The starting design is an 88-residue minibinder that lays its first and third helices against a mostly helical patch of a RelE/ParE family toxin, from a type II toxin-antitoxin system in Duganella.

Target sequence: MTWHPDALADVARLHQFLSQSSPAAARRGAAAIIKAANKIIRTPHLGTPCAEFREWPAKFGKRAYVLRYFILDNGDVLITRVWHSREQKPI

Starting binder: SYEIFEQLFNFGQSLLSSVKDSKKTKKKKKKLAKLLKKFKKKAGKPDGGKKFNFSGLSKDVILELFEVIMELLIADAEEEEEEEEEDD

A model of the two together, with the target as the first chain:
Amino acid sequence: MTWHPDALADVARLHQFLSQSSPAAARRGAAAIIKAANKIIRTPHLGTPCAEFREWPAKFGKRAYVLRYFILDNGDVLITRVWHSREQKPI
Amino acid sequence: SYEIFEQLFNFGQSLLSSVKDSKKTKKKKKKLAKLLKKFKKKAGKPDGGKKFNFSGLSKDVILELFEVIMELLIADAEEEEEEEEEDD
């Protein structure tokens, strides 16, 4: 599994934002993203198709993030973006 | 890019201060602290209040830092789950 630099920046941004009000929730949210990524590796075709990529939710409490990924030609997973479910989808 | 190095460095520093020491996290916190010191040495010292220069760091070093951050996050979450399951 490979993380695009945009996805790394997205995770850091989401953690920093939530940590200002709740460091514990920010850690749980970041952990949920990582756990979702590990699930994607196991069954990458189960994610919801969206254009040329797939989407996978990362739920934590009443909140959710969404992971966007590709399945590469070699079968590896490339995580490209992460956003809060209430945000506008990145382009 | 240059900005992602700083973002991950700050992410790691935040976790060191916010993740409590426990059976599952203590060793991983030490690993993260050691890795952040290594990055800080490679980036050099701040010059007159300027940000660290991470331009000399490779993609492999960024990915190594992110992997250690991931391990710590999972260990912290697992410790919290075990605490919730214990009868006090």
């Amino acid at each position: 599994m490979t993380w695009h630099p945009d996805a790394l920046a997205d995770v850091a941004r989401l953690h920093q934002f939530l940590s200002q009000s709740s460091p514990a929730a920010a850690r749980r949210g970041a952990a949920a993203i990582i756990k979702a990524a590990n699930k994607i590796i196991r069954t990458p075709h189960l994610g919801t198709p969206c254009a040329e990529f797939r989407e996978w939710p990362a739920k934590f409490g009443k909140r959710a993030y969404v992971l966007r990924y590709f399945i590469l030609d070699n079968g590896d997973v490339l995580i490209t973006r992460v956003w809060h479910s209430r945000e506008q989808k990145p382009i | 890019s240059y900005e992602i190095f700083e973002q991950l460095f700050n992410f790691g520093q935040s976790l060191l201060s916010s993740v409590k020491d426990s059976k599952k996290t203590k060793k991983k916190k030490k690993k993260l602290a050691k890795l952040l010191k290594k990055f800080k040495k490679k980036a050099g010292k701040p010059d007159g209040g300027k940000k660290f220069n991470f331009s000399g760091l490779s993609k492999d070093v960024i990915l190594e830092l992110f992997e250690v951050i991931m391990e710590l996050l999972i260990a912290d979450a697992e410790e919290e789950e075990e605490e919730e399951e214990e009868d006090d």

All structures and binding effects here are computed predictions, not experimental findings.

On helix 1, binder I4 rests against target L8 and A9, F11 covers target V11, A12 and H15, and L15 and S18 meet target R27. On helix 3, binder F66, M70, L73 and I74 form a hydrophobic stripe over a surface that includes target W3, L8, A30 and I34. Binder D76, E80 and E81 then make salt bridges with target R27, R28 and K35, respectively.

Each trial makes replacements in the best binder so far, called the baseline.

## Trial 1: I4->V and L63->Y

Together, I4->V and L63->Y are predicted to enhance affinity. The smaller V4 keeps target L8 and trades target A9 for P5. On helix 3, L63 has no lasting contact, whereas Y63 lies against target W3 and L8 and hydrogen bonds to the W3 backbone. Tyrosine's ring and hydroxyl plausibly suit a spot offering both nonpolar side chains and accessible backbone. Both replacements enter the baseline.

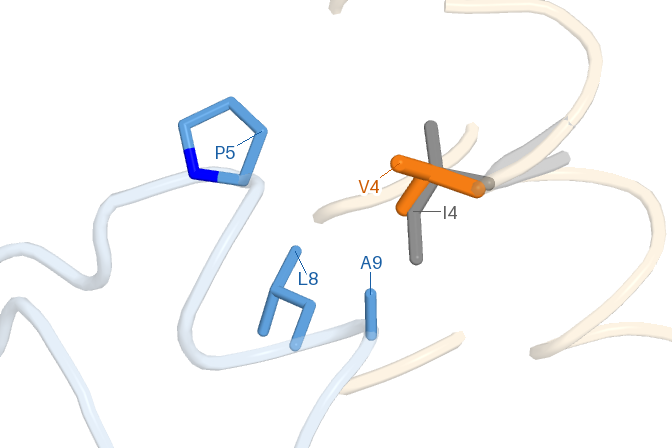
I4->V beside target P5, L8 and A9, with the old side chain gray, the new one orange and target residues blue. Each close-up shows one of several predicted models, with close polar atoms joined by dashes; the text counts only contacts that most of the models share.

## Trial 2: F66->M and L73->Y

For F66->M with L73->Y, the computed verdict is a loss. M66 gives up target W3 and I34 and picks up P5, while the larger Y73 leaves target R27 and A31 for V11 and I34. The binder shifts, and helix 1 loses contacts with target L8 and R27. The reshaped stripe may fit less well, and the baseline stands.

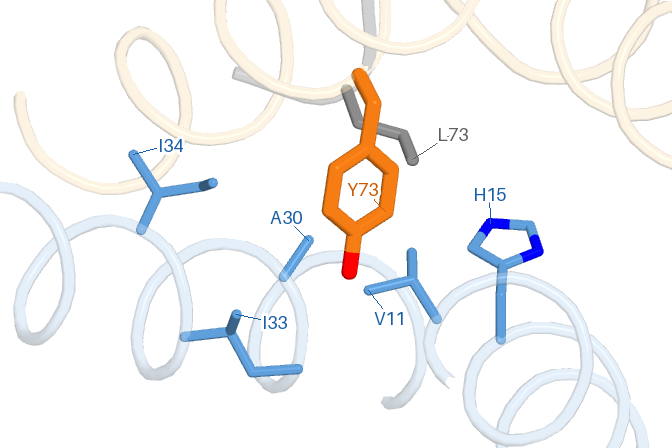
L73->Y near target V11, A30 and I34, with the old binder overlaid on the new pose.

## Trial 3: S14->M and I74->T

The variant with S14->M and I74->T is predicted to perform far worse than the baseline. M14 reaches target Q16, but T74 only grazes target I34, where isoleucine nestles against both I34 and K35. A smaller, more polar residue probably covers this end of the hydrophobic patch poorly. Neither replacement is kept.

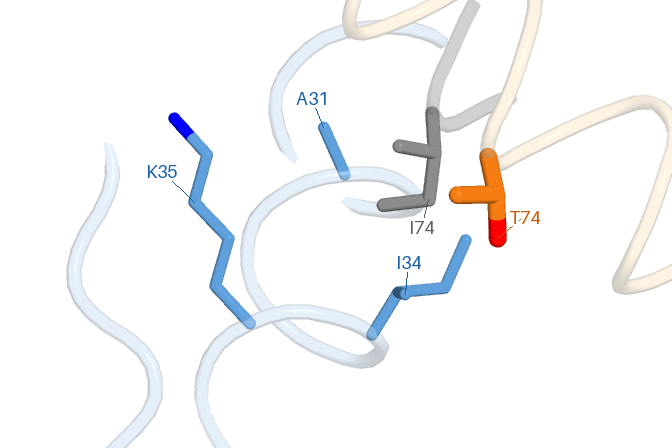
I74->T beside target A31, I34 and K35.

## Trial 4: Q7->R and F66->R

With Q7->R and F66->R, the modelled interaction is greatly weakened. R7 adds target A12 to its contact with A9. R66 hydrogen bonds to the backbone of target W3 but loses I34, and the binder moves. Placing a charge among nonpolar side chains likely costs more than the hydrogen bond returns.

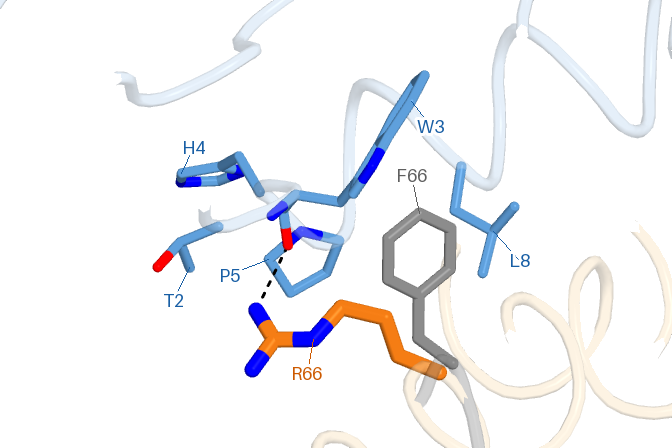
F66->R near target W3, P5 and L8, with the old binder overlaid on the new pose.

## Trial 5: F11->S and S18->Y

Predicted binding with F11->S and S18->Y worsens sharply. The variant cannot be placed reliably on the target, so its contacts are unknown. Serine removes the ring that covers target V11, A12 and H15, while tyrosine adds bulk where binder S18 hydrogen bonds to target R27. Either could be responsible.

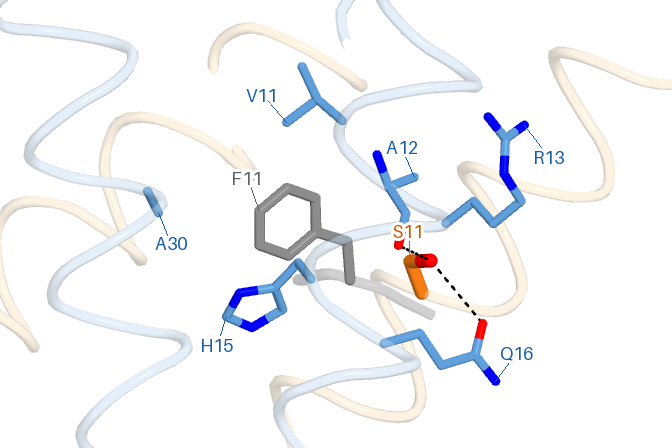
F11->S with target V11, A12, H15 and their neighbors.

## Trial 6: V4->A and Y63->S

With V4->A and Y63->S installed, the design is expected to be an inferior binder. A4 loses target P5 and L8 and merely brushes A9. S63 keeps neither the tyrosine's packing nor its hydrogen bond to target W3. Serine has a hydroxyl too, but apparently lacks the reach to use it.

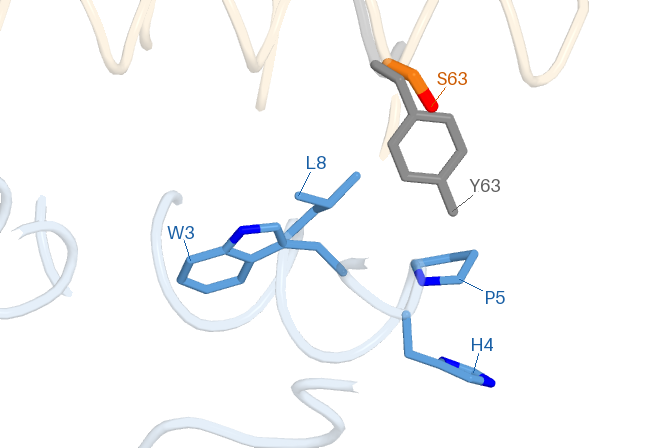
Y63->S beside target W3, H4, P5 and L8.

## Trial 7: L8->I and S18->W

The binder replacements L8->I and S18->W are predicted to reduce affinity greatly. Binder I8 still touches target L8. W18 spreads over target H15, S19, P23, A26 and R27, but loses the backbone hydrogen bond to R27, and binder V4, Q7 and L15 each lose a contact. The large ring may unseat helix 1 even as it touches more of the target.

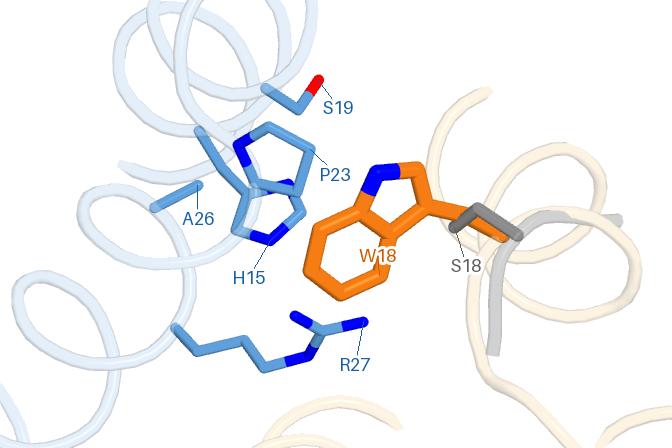
S18->W among target H15, S19, P23, A26 and R27, with the old binder overlaid on the new pose.

## Trial 8: D76->Y and E80->V

For D76->Y with E80->V, the predicted verdict is a heavy loss. No trustworthy arrangement of the complex emerges. In the baseline, these two acids pair with target R27 and R28, so removing both plausibly strips away the charge matching that helps position helix 3.

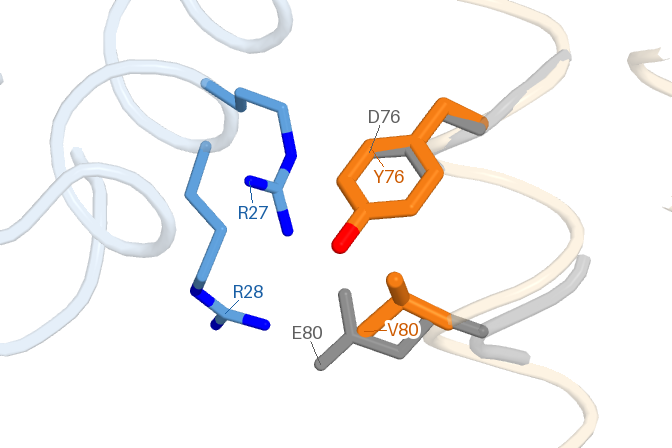
D76->Y and E80->V near target R27 and R28, with the variant overlaid on the earlier pose.

## Trial 9: Y63->I and E80->D

The Y63->I and E80->D variant is expected to perform worse than the baseline. Neither new residue holds a steady contact. Isoleucine is hydrophobic but lacks the ring and hydroxyl that tyrosine presents to target W3. Aspartate keeps the negative charge but, one carbon shorter, seems unable to reach target R28.

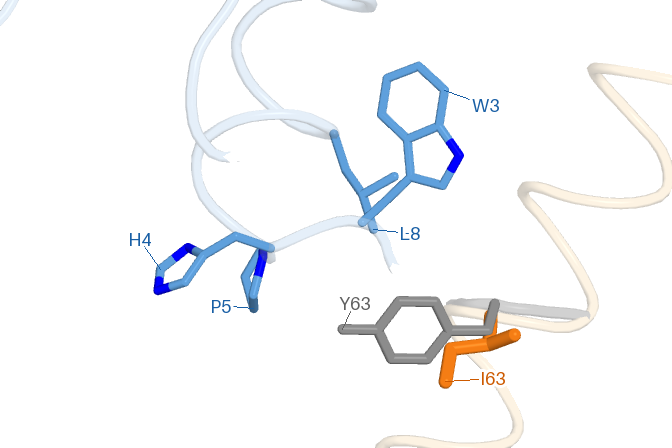
Y63->I beside target W3, H4, P5 and L8.

## Trial 10: S14->N and V19->W

With S14->N and V19->W, the computed interaction is much weaker. Both original residues only skim the target. N14 now hydrogen bonds to target S19, and W19, in a binder loop, leans on target R27 while binder L15 loses that contact. These modest changes do not readily explain so large a drop.

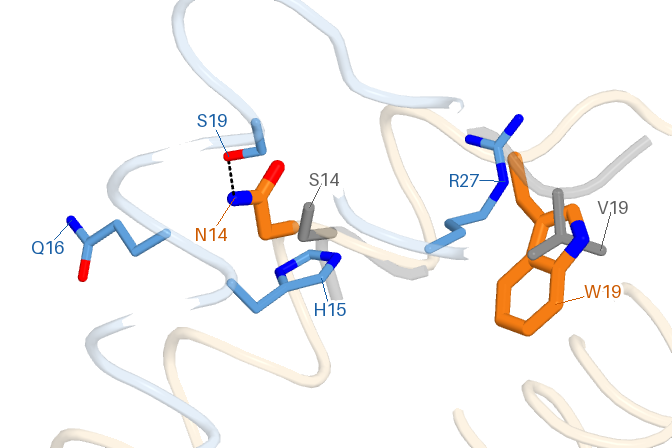
S14->N and V19->W near target H15, Q16, S19 and R27.

## Trial 11: L15->S and Y63->H

Modelled binding with L15->S and Y63->H worsens greatly. S15 lets go of target R27 and hardly reaches H15. H63 keeps the hydrogen bond to the target W3 backbone but not the packing against W3 and L8. The loss of nonpolar contact at both sites is a likely cause.

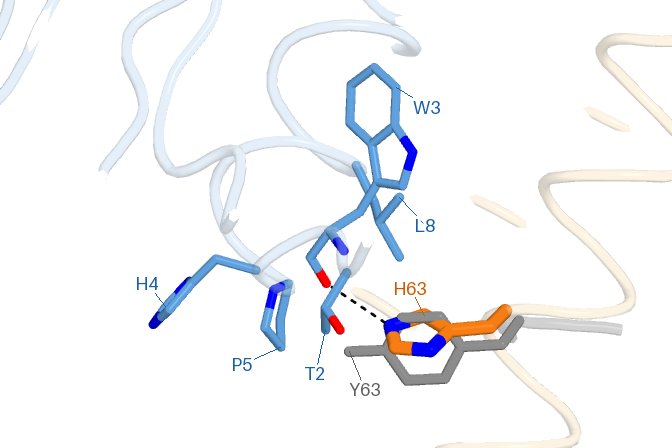
Y63->H beside target W3, P5 and L8.

## Trial 12: E3->R and D88->Q

With E3->R and D88->Q installed, the design is predicted to be a superior binder. Neither position, one early in helix 1 and the other at the C-terminus, steadily touches the target before or after, so contacts do not explain the gain. Both replacements join the baseline.

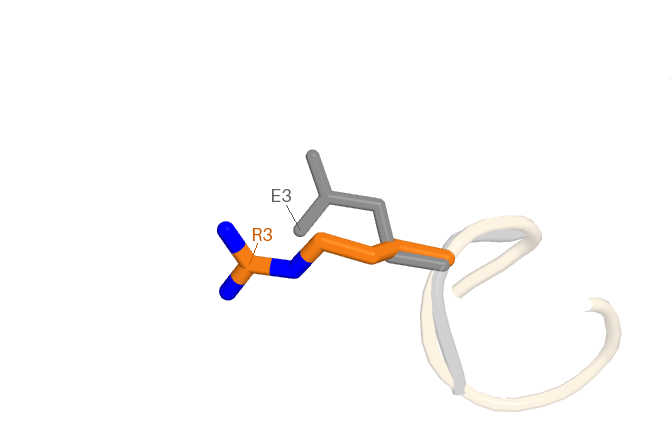
E3->R, with no target residue close enough to draw.

## Trial 13: F66->Y and D76->Y

Combining F66->Y and D76->Y is predicted to reduce affinity severely. The binder's placement becomes uncertain. Y66 brings a hydroxyl to a position that faces hydrophobic target W3, L8 and I34, and Y76 removes the charge that pairs with target R27. Either mismatch could account for the result.

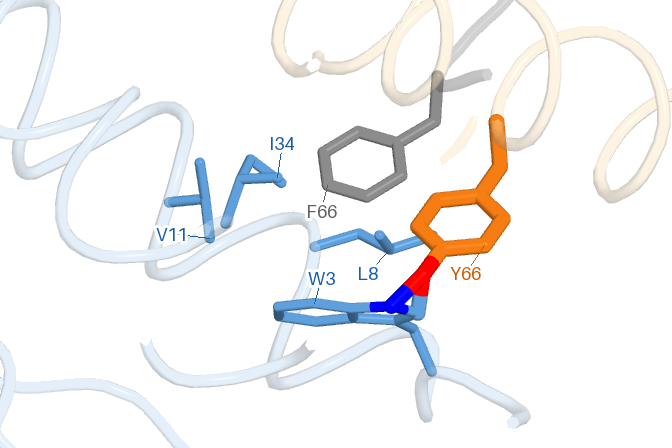
F66->Y with target W3, L8, V11 and I34.

## Trial 14: S18->T and S55->K

For S18->T with S55->K, the computed verdict is neutral. T18 preserves both of serine's hydrogen bonds to target R27 and rests against target P23, as might be expected of another small hydroxyl-bearing residue. Loop position 55 makes no lasting contact either way. The baseline is unchanged.

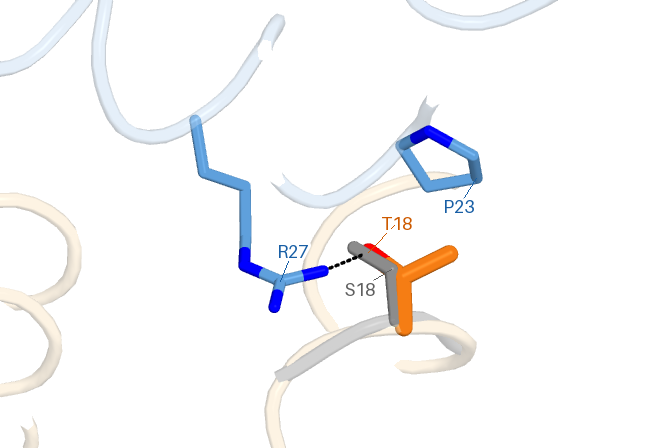
S18->T beside target P23 and R27.

## Trial 15: L15->A and E80->R

The L15->A and E80->R variant is predicted to perform far worse than the baseline. A15 no longer reaches target R27. R80 gives up the salt bridge with target R28 and puts its positive charge next to target R27. Repulsion and lost packing probably both contribute, despite new contacts from binder M70 and I74.

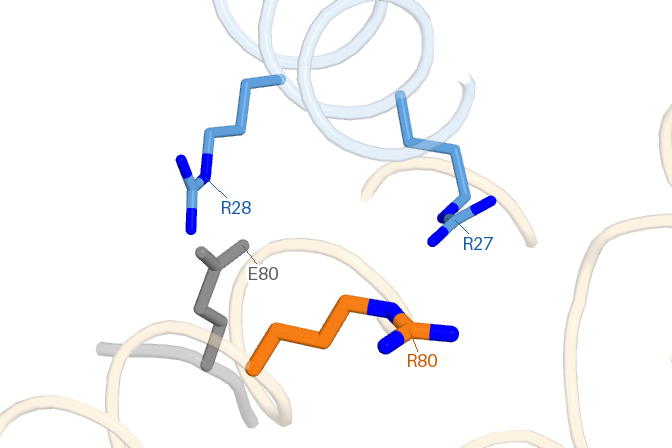
E80->R beside target R27 and R28.

## Trial 16: Q7->F and S14->N

With Q7->F and S14->N, the predicted interaction is drastically weakened. In the baseline, Q7 rests on target A9 and S14 grazes target H15, but the variant has no dependable pose to compare. S14->N also appears in trial 10, which casts suspicion on it without isolating it.

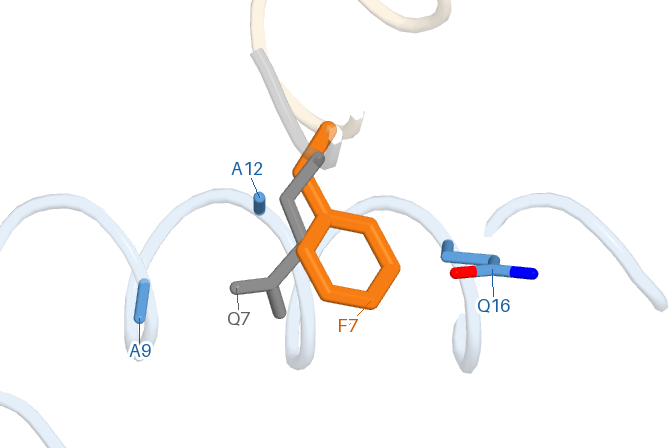
Q7->F with target A9, A12 and Q16.

## Trial 17: Q7->A and E78->A

Predicted binding with Q7->A and E78->A holds. A7 loses target A9 and only brushes A12, while position 78 has no steady partner in either form. Neither original side chain seems essential, but without a gain the replacements are not carried forward.

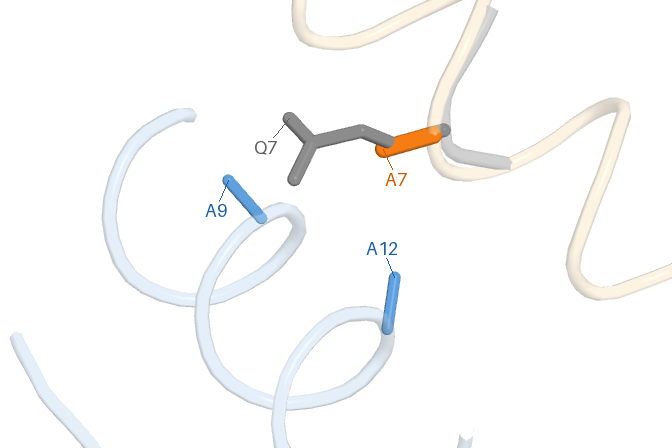
Q7->A beside target A9 and A12.

## Trial 18: S18->E and F66->I

With S18->E and F66->I installed, the design is expected to be a roughly equivalent binder. E18 hydrogen bonds to target H15 instead of R27, and I66 trades target W3 and I34 for P5 while keeping L8. The binder shifts: its V4, Q7 and L15 lose contacts, while its I62 and Y63 gain target P5. The new seating apparently makes up for the losses, and the baseline stays.

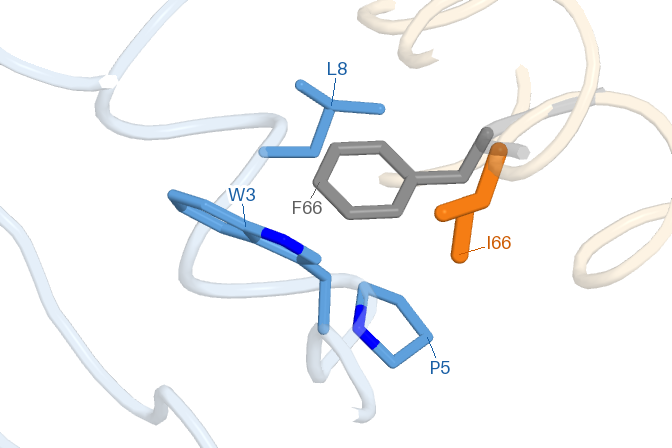
F66->I near target W3, P5 and L8, with the old binder overlaid on the new pose.

## What this target wants

The best design is the one from trial 12, carrying E3->R, I4->V, L63->Y and D88->Q. It is predicted to bind far better than the start, with a confidently modelled interface.

Final binder: SYRVFEQLFNFGQSLLSSVKDSKKTKKKKKKLAKLLKKFKKKAGKPDGGKKFNFSGLSKDVIYELFEVIMELLIADAEEEEEEEEEDQ

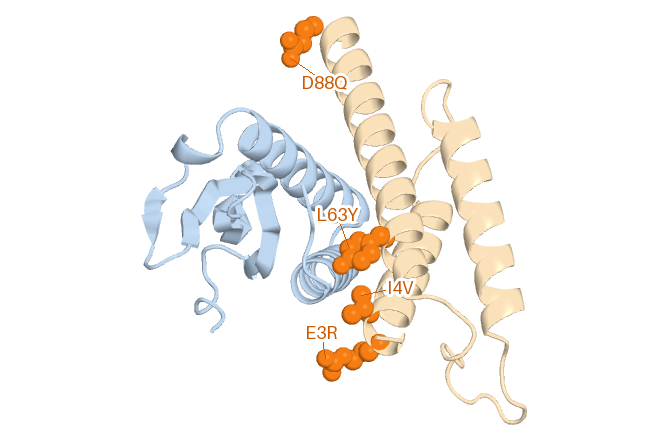
The final complex, with the target pale blue, the binder pale orange and side chains that differ from the start as orange spheres.

Because replacements come in pairs, lessons about single positions are inferences. The predictions favor a hydrophobic face built from binder F11, L15, F66, M70, L73 and I74. At position 63 they favor tyrosine, which both covers target W3 and L8 and hydrogen bonds to the W3 backbone. They also favor acids opposite target R27, R28 and K35, with glutamate's length at binder position 80, although M70 and E81 are never varied.

Binder position 18 accepts serine or threonine, and glutamate there is tolerated alongside isoleucine at 66 in a shifted pose. The predictions disfavor variants with large aromatics at 18, charged or polar groups at 66, smaller side chains at 11, 15 or 74, larger ones at 14, or the loss of an acid facing the target's arginines.